A target helix that carries both greasy and charged side chains poses a double problem: a binder has to cover the hydrocarbon without stranding a charge away from water. The site on UPF0301 protein CMJ70_06940, from Planctomycetota, is of this kind. Leucine, isoleucine and valine line a helical stretch that also bears lysine and aspartate, with loops nearby.

Target sequence: MDSLRGQFLVASPHLPDPHFSRSVVFMLQHEPAGAVGVVLNRPTDNTIEDLWKHVSDESCSVTGSVHAGGPVAGPLMALHTNPDLSEREILPGVFVATDRDTLTQLIQGEESEFRLFSGYAGWSAGQLEEELRVGGWLTAPGASSLVFSDCEQLWKRVLDSIGIDLLSTVVDKVDIPQDPSLN

The starting design is a 93-residue minibinder: SLRRFRKGDPDVRRAFDLFIELLVKHVPGFDADKARRLSGFVDALLDELDFELAVSVYPDEDSPAGALAIRFRLRIRLSDGEIRRFTIRLPLN

Computed backbone of the complex, before any changes:
């Protein structure tokens, strides 16, 4: 199976795990040993300002929520668009950062587009592949415009794109019958 | 004959199952992976989206006597309010 790095996982309506119900996961890593992603559409009640004050004892002017990136605890992580602060590029123009200095610059900067995550989603060897096989997830190409988009309706928007792309591919591969003799 | 299916129609799943089956059988390059992915989308469509599936069965004039053709017309309202329409004609057998 090709790597799903940089793609979205879109929770099937039938996925039973409440952590992932109607979720969209952005995949950061997918290898034979396992996979790592962050849930894009789980903003929390914790603001970035409150978190930053707890961690650094300093204020910041950045608005927005910390997102719950998944059930596995881990260091804070940012997805962002600033190539001058990049640690690792996942898609063209989408970078992930965990370094404290980089996070500080994103949080205290004025014009960086970023999203801050606490926790992540992890899969052990073979686990994601089995969940895909039984239909727990749909996949879609990642897109920067969706990664940083508003979380309301994100699941539905990505799902729309999957269906439209598939149906459009079918239309492109067959002559569309224009039969005027209709019932 | 023309049949229309919407959310909540008891036969709508069967209609989509037939649609996917005929795509696998008749559309070059529409393999089992695409069928599985489209079936997943249909699961979500039936639960979450506004749609209408219209199905027409009629004689296939370009085939041997007694052959039937089927036309699927799918209309979906997307989350941004835009409506997409797809029309596909396939052999029934």
């Amino acid at each position: 199976m090709d790597s799903l790095r940089g793609q979205f996982l879109v929770a099937s309506p039938h996925l039973p795990d409440p952590h992932f119900s109607r979720s969209v996961v952005f995949m950061l890593q997918h290898e034979p040993a396992g996979a790592v992603g962050v849930v894009l559409n789980r903003p929390t009640d914790n603001t970035i300002e409150d978190l930053w004050k707890h961690v650094s004892d300093e204020s910041c002017s950045v608005t927005g929520s910390v997102h719950a990136g998944g059930p596995v605890a881990g260091p804070l992580m940012a997805l962002h668009t600033n190539p001058d602060l990049s640690e690792r590029e996942i898609l063209p123009g989408v970078f992930v950062a965990t370094d404290r200095d980089t996070l500080t610059q994103l949080i205290q900067g004025e014009e960086s587009e970023f999203r801050l995550f606490s926790g992540y989603a992890g899969w052990s060897a073979g686990q994601l592949e089995e969940e895909l096989r039984v239909g727990g997830w749909l996949t879609a190409p990642g897109a920067s415009s969706l990664v940083f988009s508003d979380c309301e309706q994100l699941w539905k928007r990505v799902l729309d794109s999957i269906g439209i792309d598939l149906l459009s591919t079918v239309v492109d591969k067959v002559d569309i019958p224009q039969d005027p003799s209709l019932n | 004959s023309l049949r229309r299916f919407r959310k909540g129609d008891p036969d709508v799943r069967r209609a989509f199952d037939l649609f996917i089956e005929l795509l696998v059988k008749h559309v070059p390059g529409f393999d089992a992976d695409k069928a599985r992915r489209l079936s997943g989308f249909v699961d979500a469509l039936l639960d979450e989206l506004d749609f209408e599936l219209a199905v027409s069965v009629y004689p296939d004039e370009d085939s041997p006597a007694g052959a039937l053709a089927i036309r699927f017309r799918l209309r979906i309202r997307l989350s941004d309010g835009e409506i997409r329409r797809f029309t596909i004609r396939l052999p029934l057998n």

Nothing here is measured in a laboratory; structures and outcomes alike are computed. Each variant is made from the running best, initially the starting design, and compared with it. Mutations always belong to the binder, and target residues are marked as such.

## Variant 1: P28E, R37W

With P28E and R37W, affinity is estimated to be far lower than that of the running best. Binder R37, in helix 2, lies against target L166, while loop residue P28 only grazes target K173. The variant has no reliable pose, so a bulky indole and the loss of a rigid proline both remain possible causes.

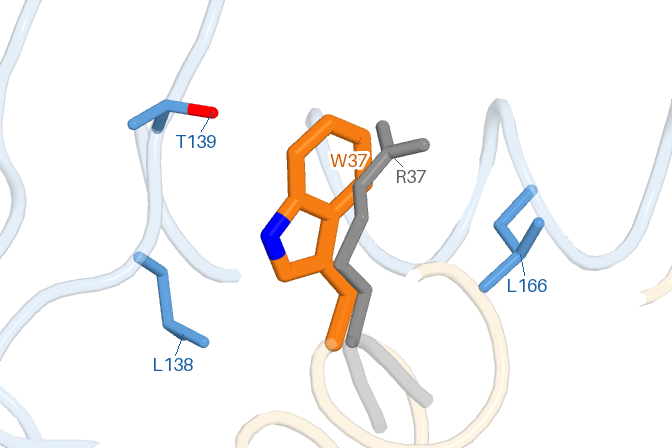
R37W near target L138, T139 and L166, with the old side chain gray, the new one orange and target residues blue. Only one of the repeated predictions is pictured each time, with dashes for its possible hydrogen bonds; the text goes by what most predictions agree on, which may be fewer bonds.

## Variant 2: F86L, I88M

Carrying F86L and I88M, the binder is predicted to bind much worse. In strand 4, binder F86 covers target I164, L167 and V171, and I88 also meets that valine. Both replacements are hydrophobic, yet no dependable complex emerges, suggesting that shape matters as well as greasiness.

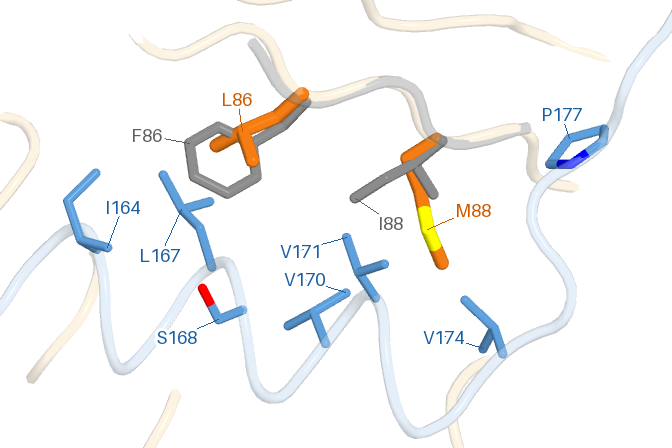
F86L and I88M, laid onto the earlier pose, near target I164, L167 and V171.

## Variant 3: F19Y, F86N

Under F19Y and F86N, computed affinity moves sharply downward. Binder F19, in helix 1, shares target L167 with F86. Both mutations bring polar groups to a hydrocarbon surface, where shedding water would be costly, though the pose is too uncertain to confirm this.

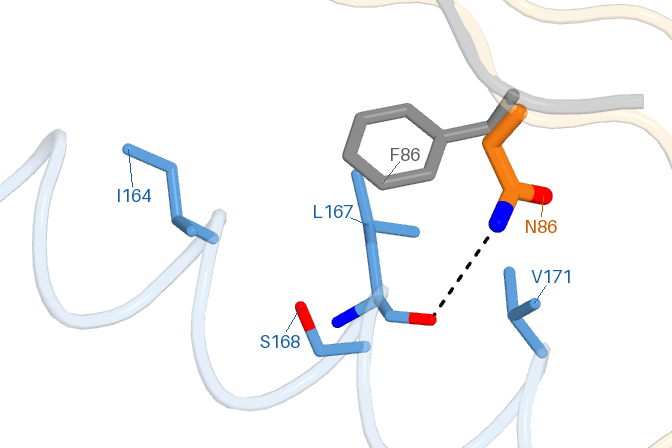
F86N beside target I164, L167 and V171.

## Variant 4: L78V, F86L

The pair L78V and F86L gives what is expected to be a much worse binder, with no trustworthy pose. Binder L78, in strand 3, touches target D160 and I164. Shrinking it together with F86 may uncover that isoleucine, which both originally contact.

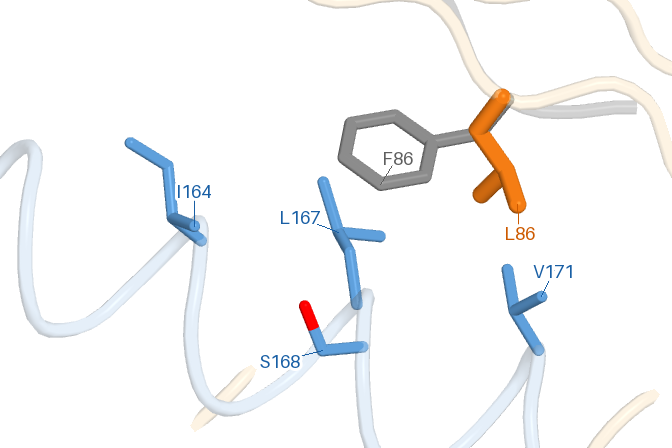
F86L with target I164, L167, S168 and V171.

## Variant 5: S79R, F86Y

Modelled with the target, the S79R, F86Y variant seems a far weaker binder and cannot be placed with confidence. Binder loop residue S79 originally hydrogen-bonds to target D160 and touches target K156. Arginine might repel that lysine, or the tyrosine hydroxyl might be buried without a partner.

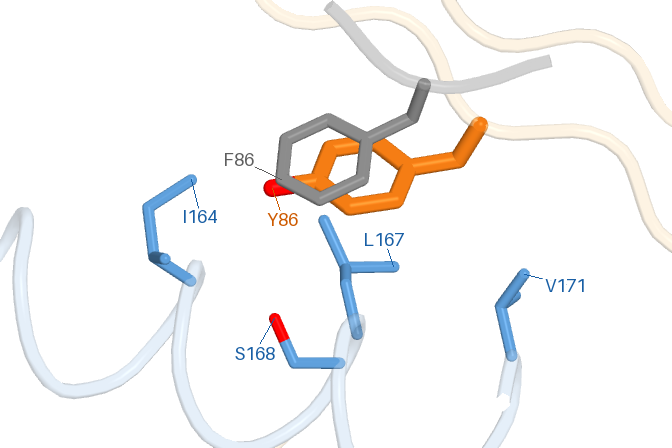
F86Y near target I164, L167 and V171.

## Variant 6: L78A, S79A

For L78A with S79A, the prediction is probably no real difference. Binder A78 loses target I164. A79 gives up the serine's side-chain hydrogen bond but keeps the backbone one to target D160, and rests against target K156 and R157. Neither original side chain appears essential, which points suspicion toward F86 in the previous two variants.

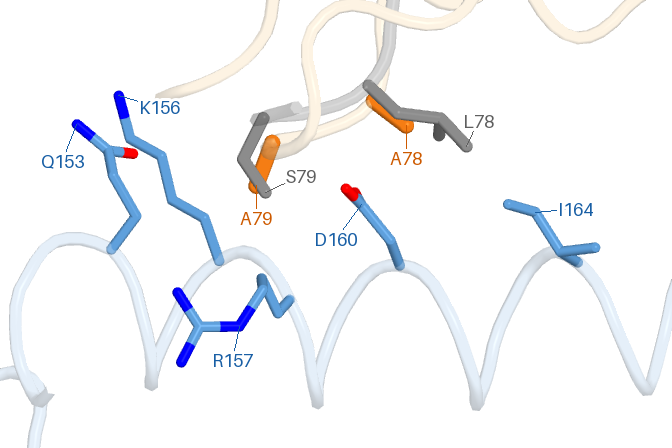
L78A and S79A near target K156, R157, D160 and I164.

## Variant 7: E48N, L49I

The E48N, L49I variant's affinity is estimated to be lower than that of the running best. Binder E48, in helix 2, forms a salt bridge with target R22 and also contacts target W155 and K156. Asparagine keeps only a hydrogen bond to the arginine, while I49, in the adjoining loop, loses leucine's contact with target K156. Giving up the charge pair is a plausible cost.

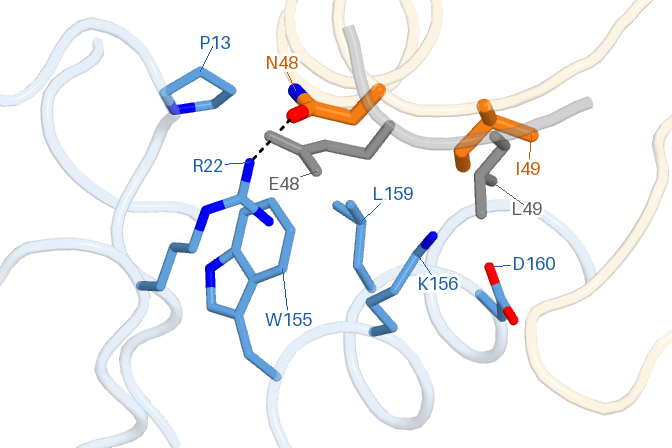
E48N and L49I near target R22, W155, K156 and D160.

## Variant 8: S1T, R71W, L78Y

Carrying S1T, R71W and L78Y, the binder is predicted to bind worse. In strand 3, W71 reaches target I176, P177 and L182, whereas arginine only brushes the last. Binder Y78 keeps leucine's partners, and position 1 stays off the interface. Contacts increase, so they do not explain the decline.

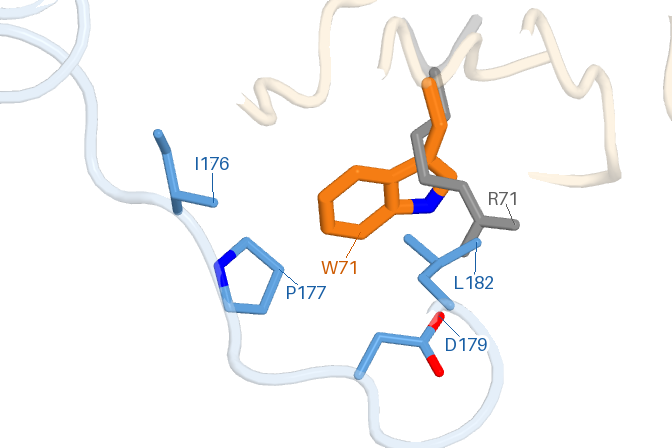
R71W beside target I176, P177 and L182.

## Variant 9: A44R, D47N, L78E

Under A44R, D47N and L78E, predicted affinity falls. Binder A44, in helix 2, touches target P13 and L159. Arginine there gains a salt bridge to target D160 but also approaches the positive target K156. Binder N47 and E78 make no lasting contact, and S79 loses its backbone hydrogen bond. Repulsion and lost packing may outweigh the new charge pair.

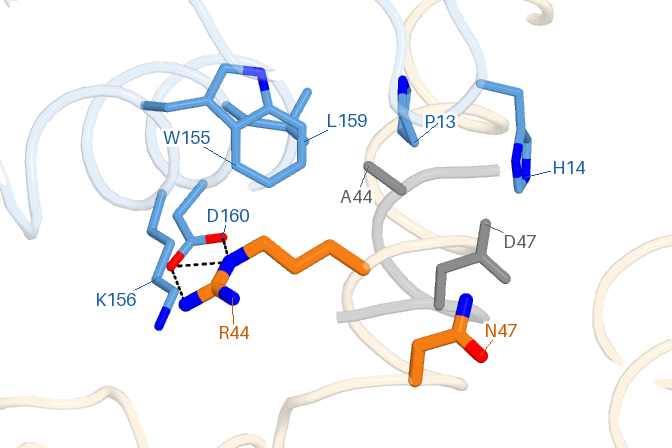
A44R and D47N near target P13, K156, L159 and D160.

## Variant 10: F19Y, D43L, D47Y

Together, F19Y, D43L and D47Y are expected to make a worse binder. In helix 2, L43 adds target P13 to the existing contact with target H14, and Y47 settles on that proline, which aspartate only skims. However, binder Y19 nearly loses target L167, a cost that may exceed those gains.

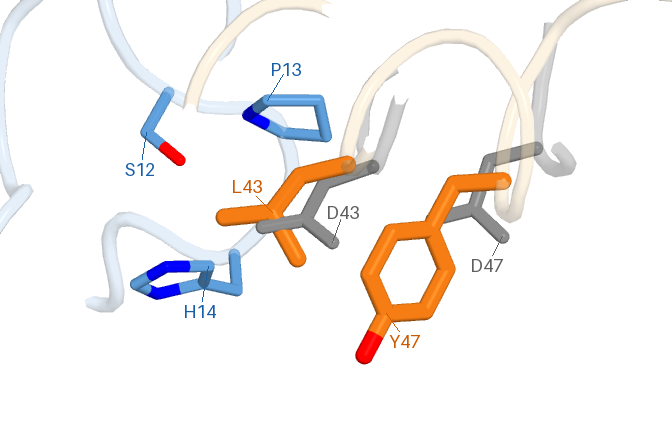
D43L and D47Y beside target S12, P13 and H14.

## Variant 11: L2E, L49D

In the modelled complex, the L2E, L49D variant appears to be a far stronger binder. Where binder L49 simply leans on target K156, aspartate forms a salt bridge, despite the like charge of target D160 nearby. Binder A44 also gains target W155. The bridge is a plausible cause, but E2, in strand 1, could contribute even without a steady contact. This variant becomes the running best, and both mutations carry forward.

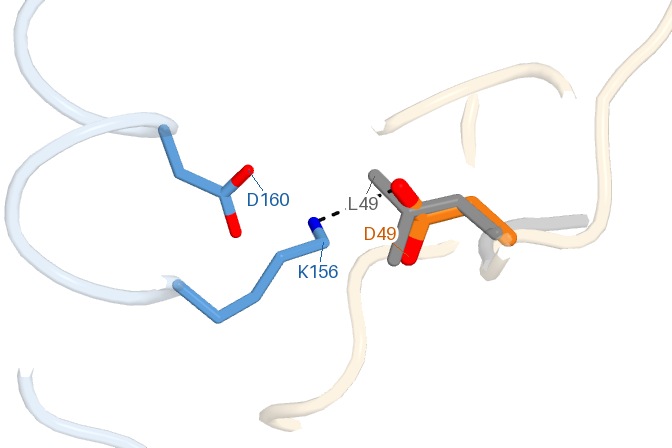
L49D near target K156 and D160, with the old binder laid onto the new pose.

## Variant 12: V27K, L38R, R85H

For V27K, L38R and R85H, the prediction is a large loss in affinity, with no reliable pose. Binder L38, in helix 2, sits against target L167, whereas loop residue V27 only grazes target V170 and R85 has no steady partner. A charge forced against the target leucine is the likeliest culprit, though it is not tested alone.

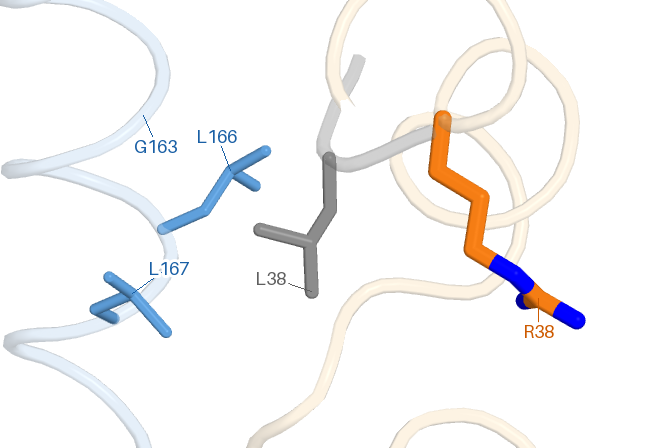
L38R near target G163, L166 and L167.

## Variant 13: F19Y, D49L, L78V

With F19Y, D49L and L78V, estimated affinity lies far below that of the running best. The mutations remove the aspartate paired with target K156 and alter side chains that cover target L167 and I164. The placement is uncertain, so new contacts cannot be read or the blame divided.

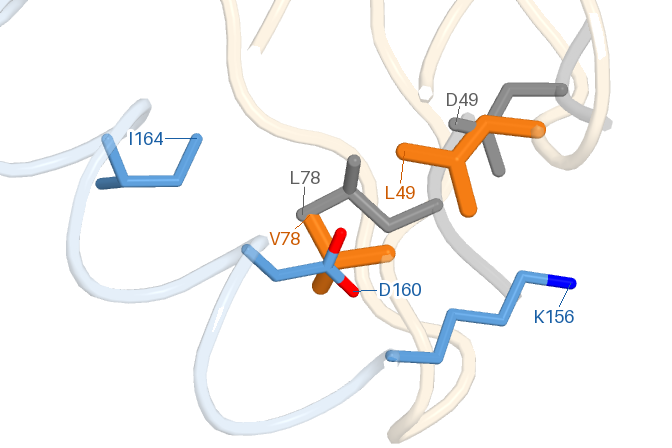
D49L and L78V near target K156, D160 and I164.

## Variant 14: R85M, F86V, R89N

Carrying R85M, F86V and R89N in strand 4, the binder is computed to bind worse. V86 keeps target L167 but loses target I164 and V171. Binder N89 trades a salt bridge with target D172 for contact with target I176, and position 85 remains unengaged. The pose shifts, perhaps because valine cannot fill the ring's space.

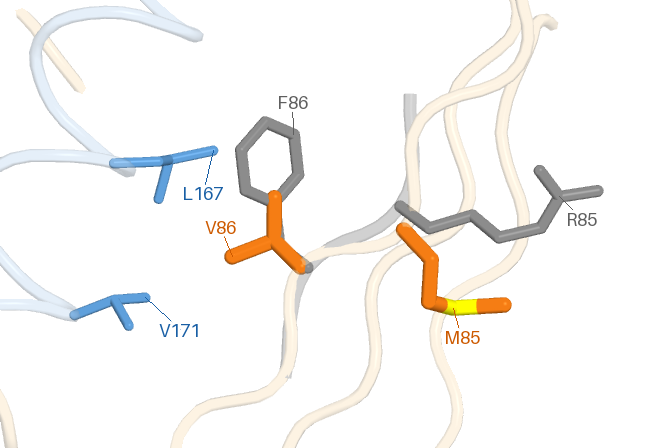
F86V and R85M with target L167 and V171, the old binder laid onto the new pose.

## Variant 15: F86L, T87A, R89F

Under F86L, T87A and R89F, modelled affinity moves downward. Binder L86 holds target L167 and V171 but no longer reaches target I164. The backbone hydrogen bond from T87 and the salt bridge from R89, both to target D172, disappear, as does binder D49's bridge to target K156. Any of these losses could contribute.

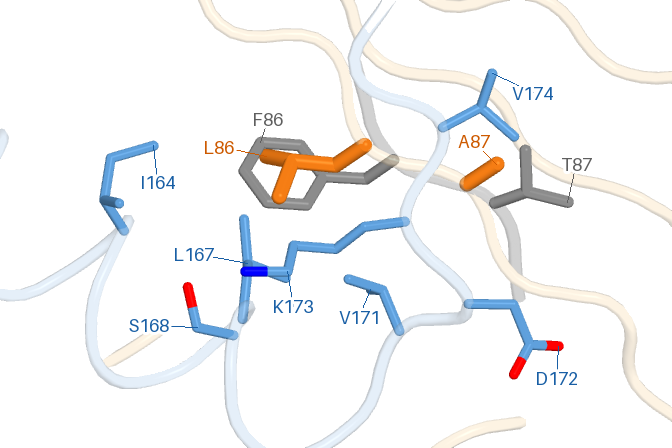
F86L and T87A near target I164, L167, V171 and D172.

## Variant 16: R73N, F86N

The combination of R73N and F86N is predicted to give a worse binder. Position 73, in strand 3, has no steady contact before or after, while N86 retains only target L167. This is the clearest suggestion that the phenyl ring is valuable because it also spans target I164 and V171.

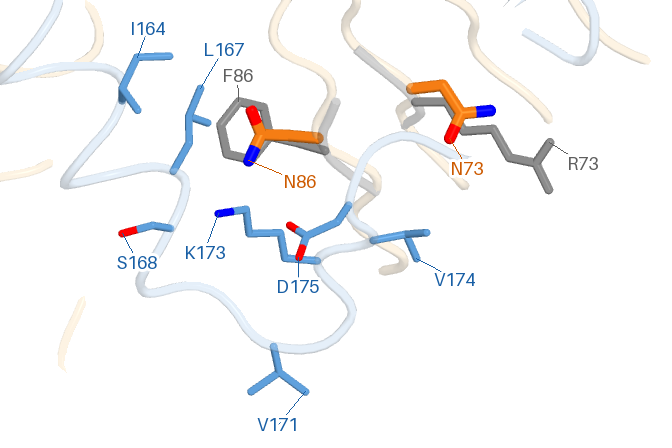
F86N and R73N with target I164, L167, V171 and V174.

## Variant 17: A44Y, D47L, D49L

Modelled with the target, the A44Y, D47L, D49L variant seems a stronger binder. Binder A44 touches only target W155 and L159. Tyrosine extends this to target K156 and D160, hydrogen-bonding to the lysine's backbone and to the aspartate. Binder L47 meets target P13, where aspartate has no steady contact.

Restoring L49 removes its salt bridge, but binder E48 now pairs with target K156, which may compensate. Unlike the earlier arginine, Y44 engages both target charges without repelling either, though no mutation can take sole credit. All three carry forward into the new running best.

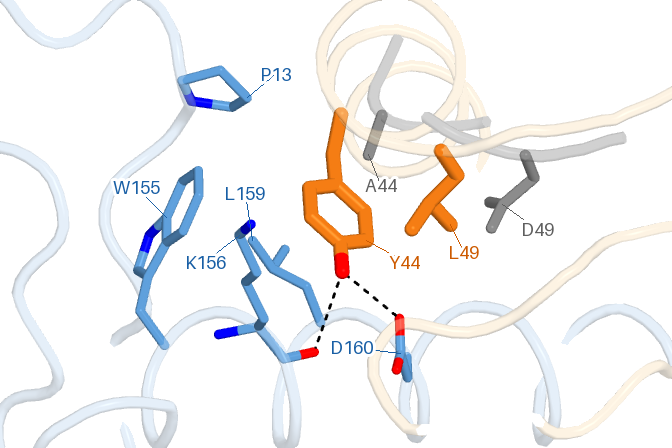
A44Y and D49L near target W155, K156, L159 and D160.

## Variant 18: R71L, I76M

For R71L with I76M, the prediction is probably no real change in affinity. Binder L71 loses arginine's salt bridge to target D179 and its contact with target L182. In the same strand, I76 grazes target L167, and methionine adds only a light touch on target I164. The outlying bridge seems dispensable, and the running best stays as it is.

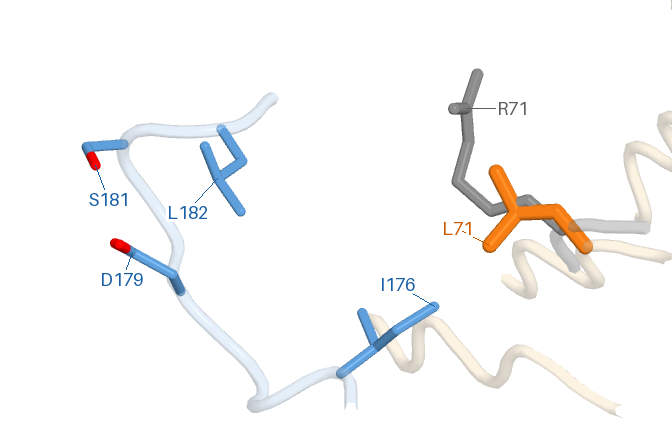
R71L near target I176, D179 and L182.

## The final design and what the target wants

The best design overall is variant 17, which differs from the start by L2E, A44Y and D47L. It is predicted to bind far better than the start, with a confidently modelled interface.

Final sequence: SERRFRKGDPDVRRAFDLFIELLVKHVPGFDADKARRLSGFVDYLLLELDFELAVSVYPDEDSPAGALAIRFRLRIRLSDGEIRRFTIRLPLN

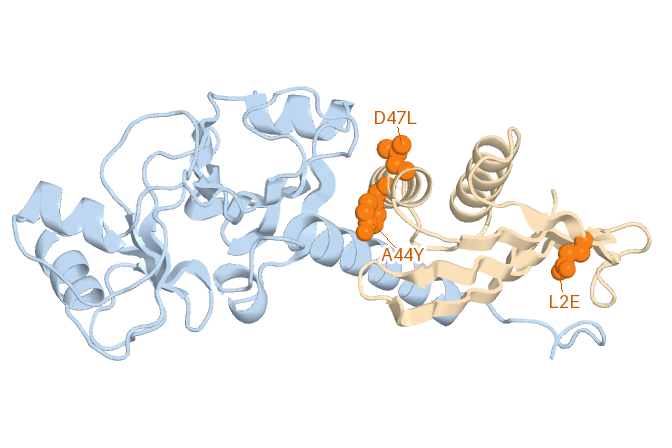
The final complex, with the target pale blue, the binder pale orange and side chains that differ from the start as orange spheres.

The predictions favor a well-fitted hydrophobic cover for target I164, L166, L167, V170 and V171. Binder F86 is central, supported by F19, L23, F30, L38 and I88. Every variant that replaces F86, puts tyrosine at 19 or puts arginine at 38 fares worse, although each carries other mutations too.

Around target K156 and D160, they favor a neutral aromatic that can hydrogen-bond, binder Y44, with L47 against target P13. They also favor an acid within reach of the lysine: binder D49 in one design, and in the final one E48, which pairs with target R22 as well. The side chains at binder positions 71, 78 and 79 appear less critical, though not every replacement is tolerated.

The changes to avoid, on these predictions, are smaller or more polar residues on the hydrophobic patch, a positive charge beside target K156, and loss of the acid at binder position 48.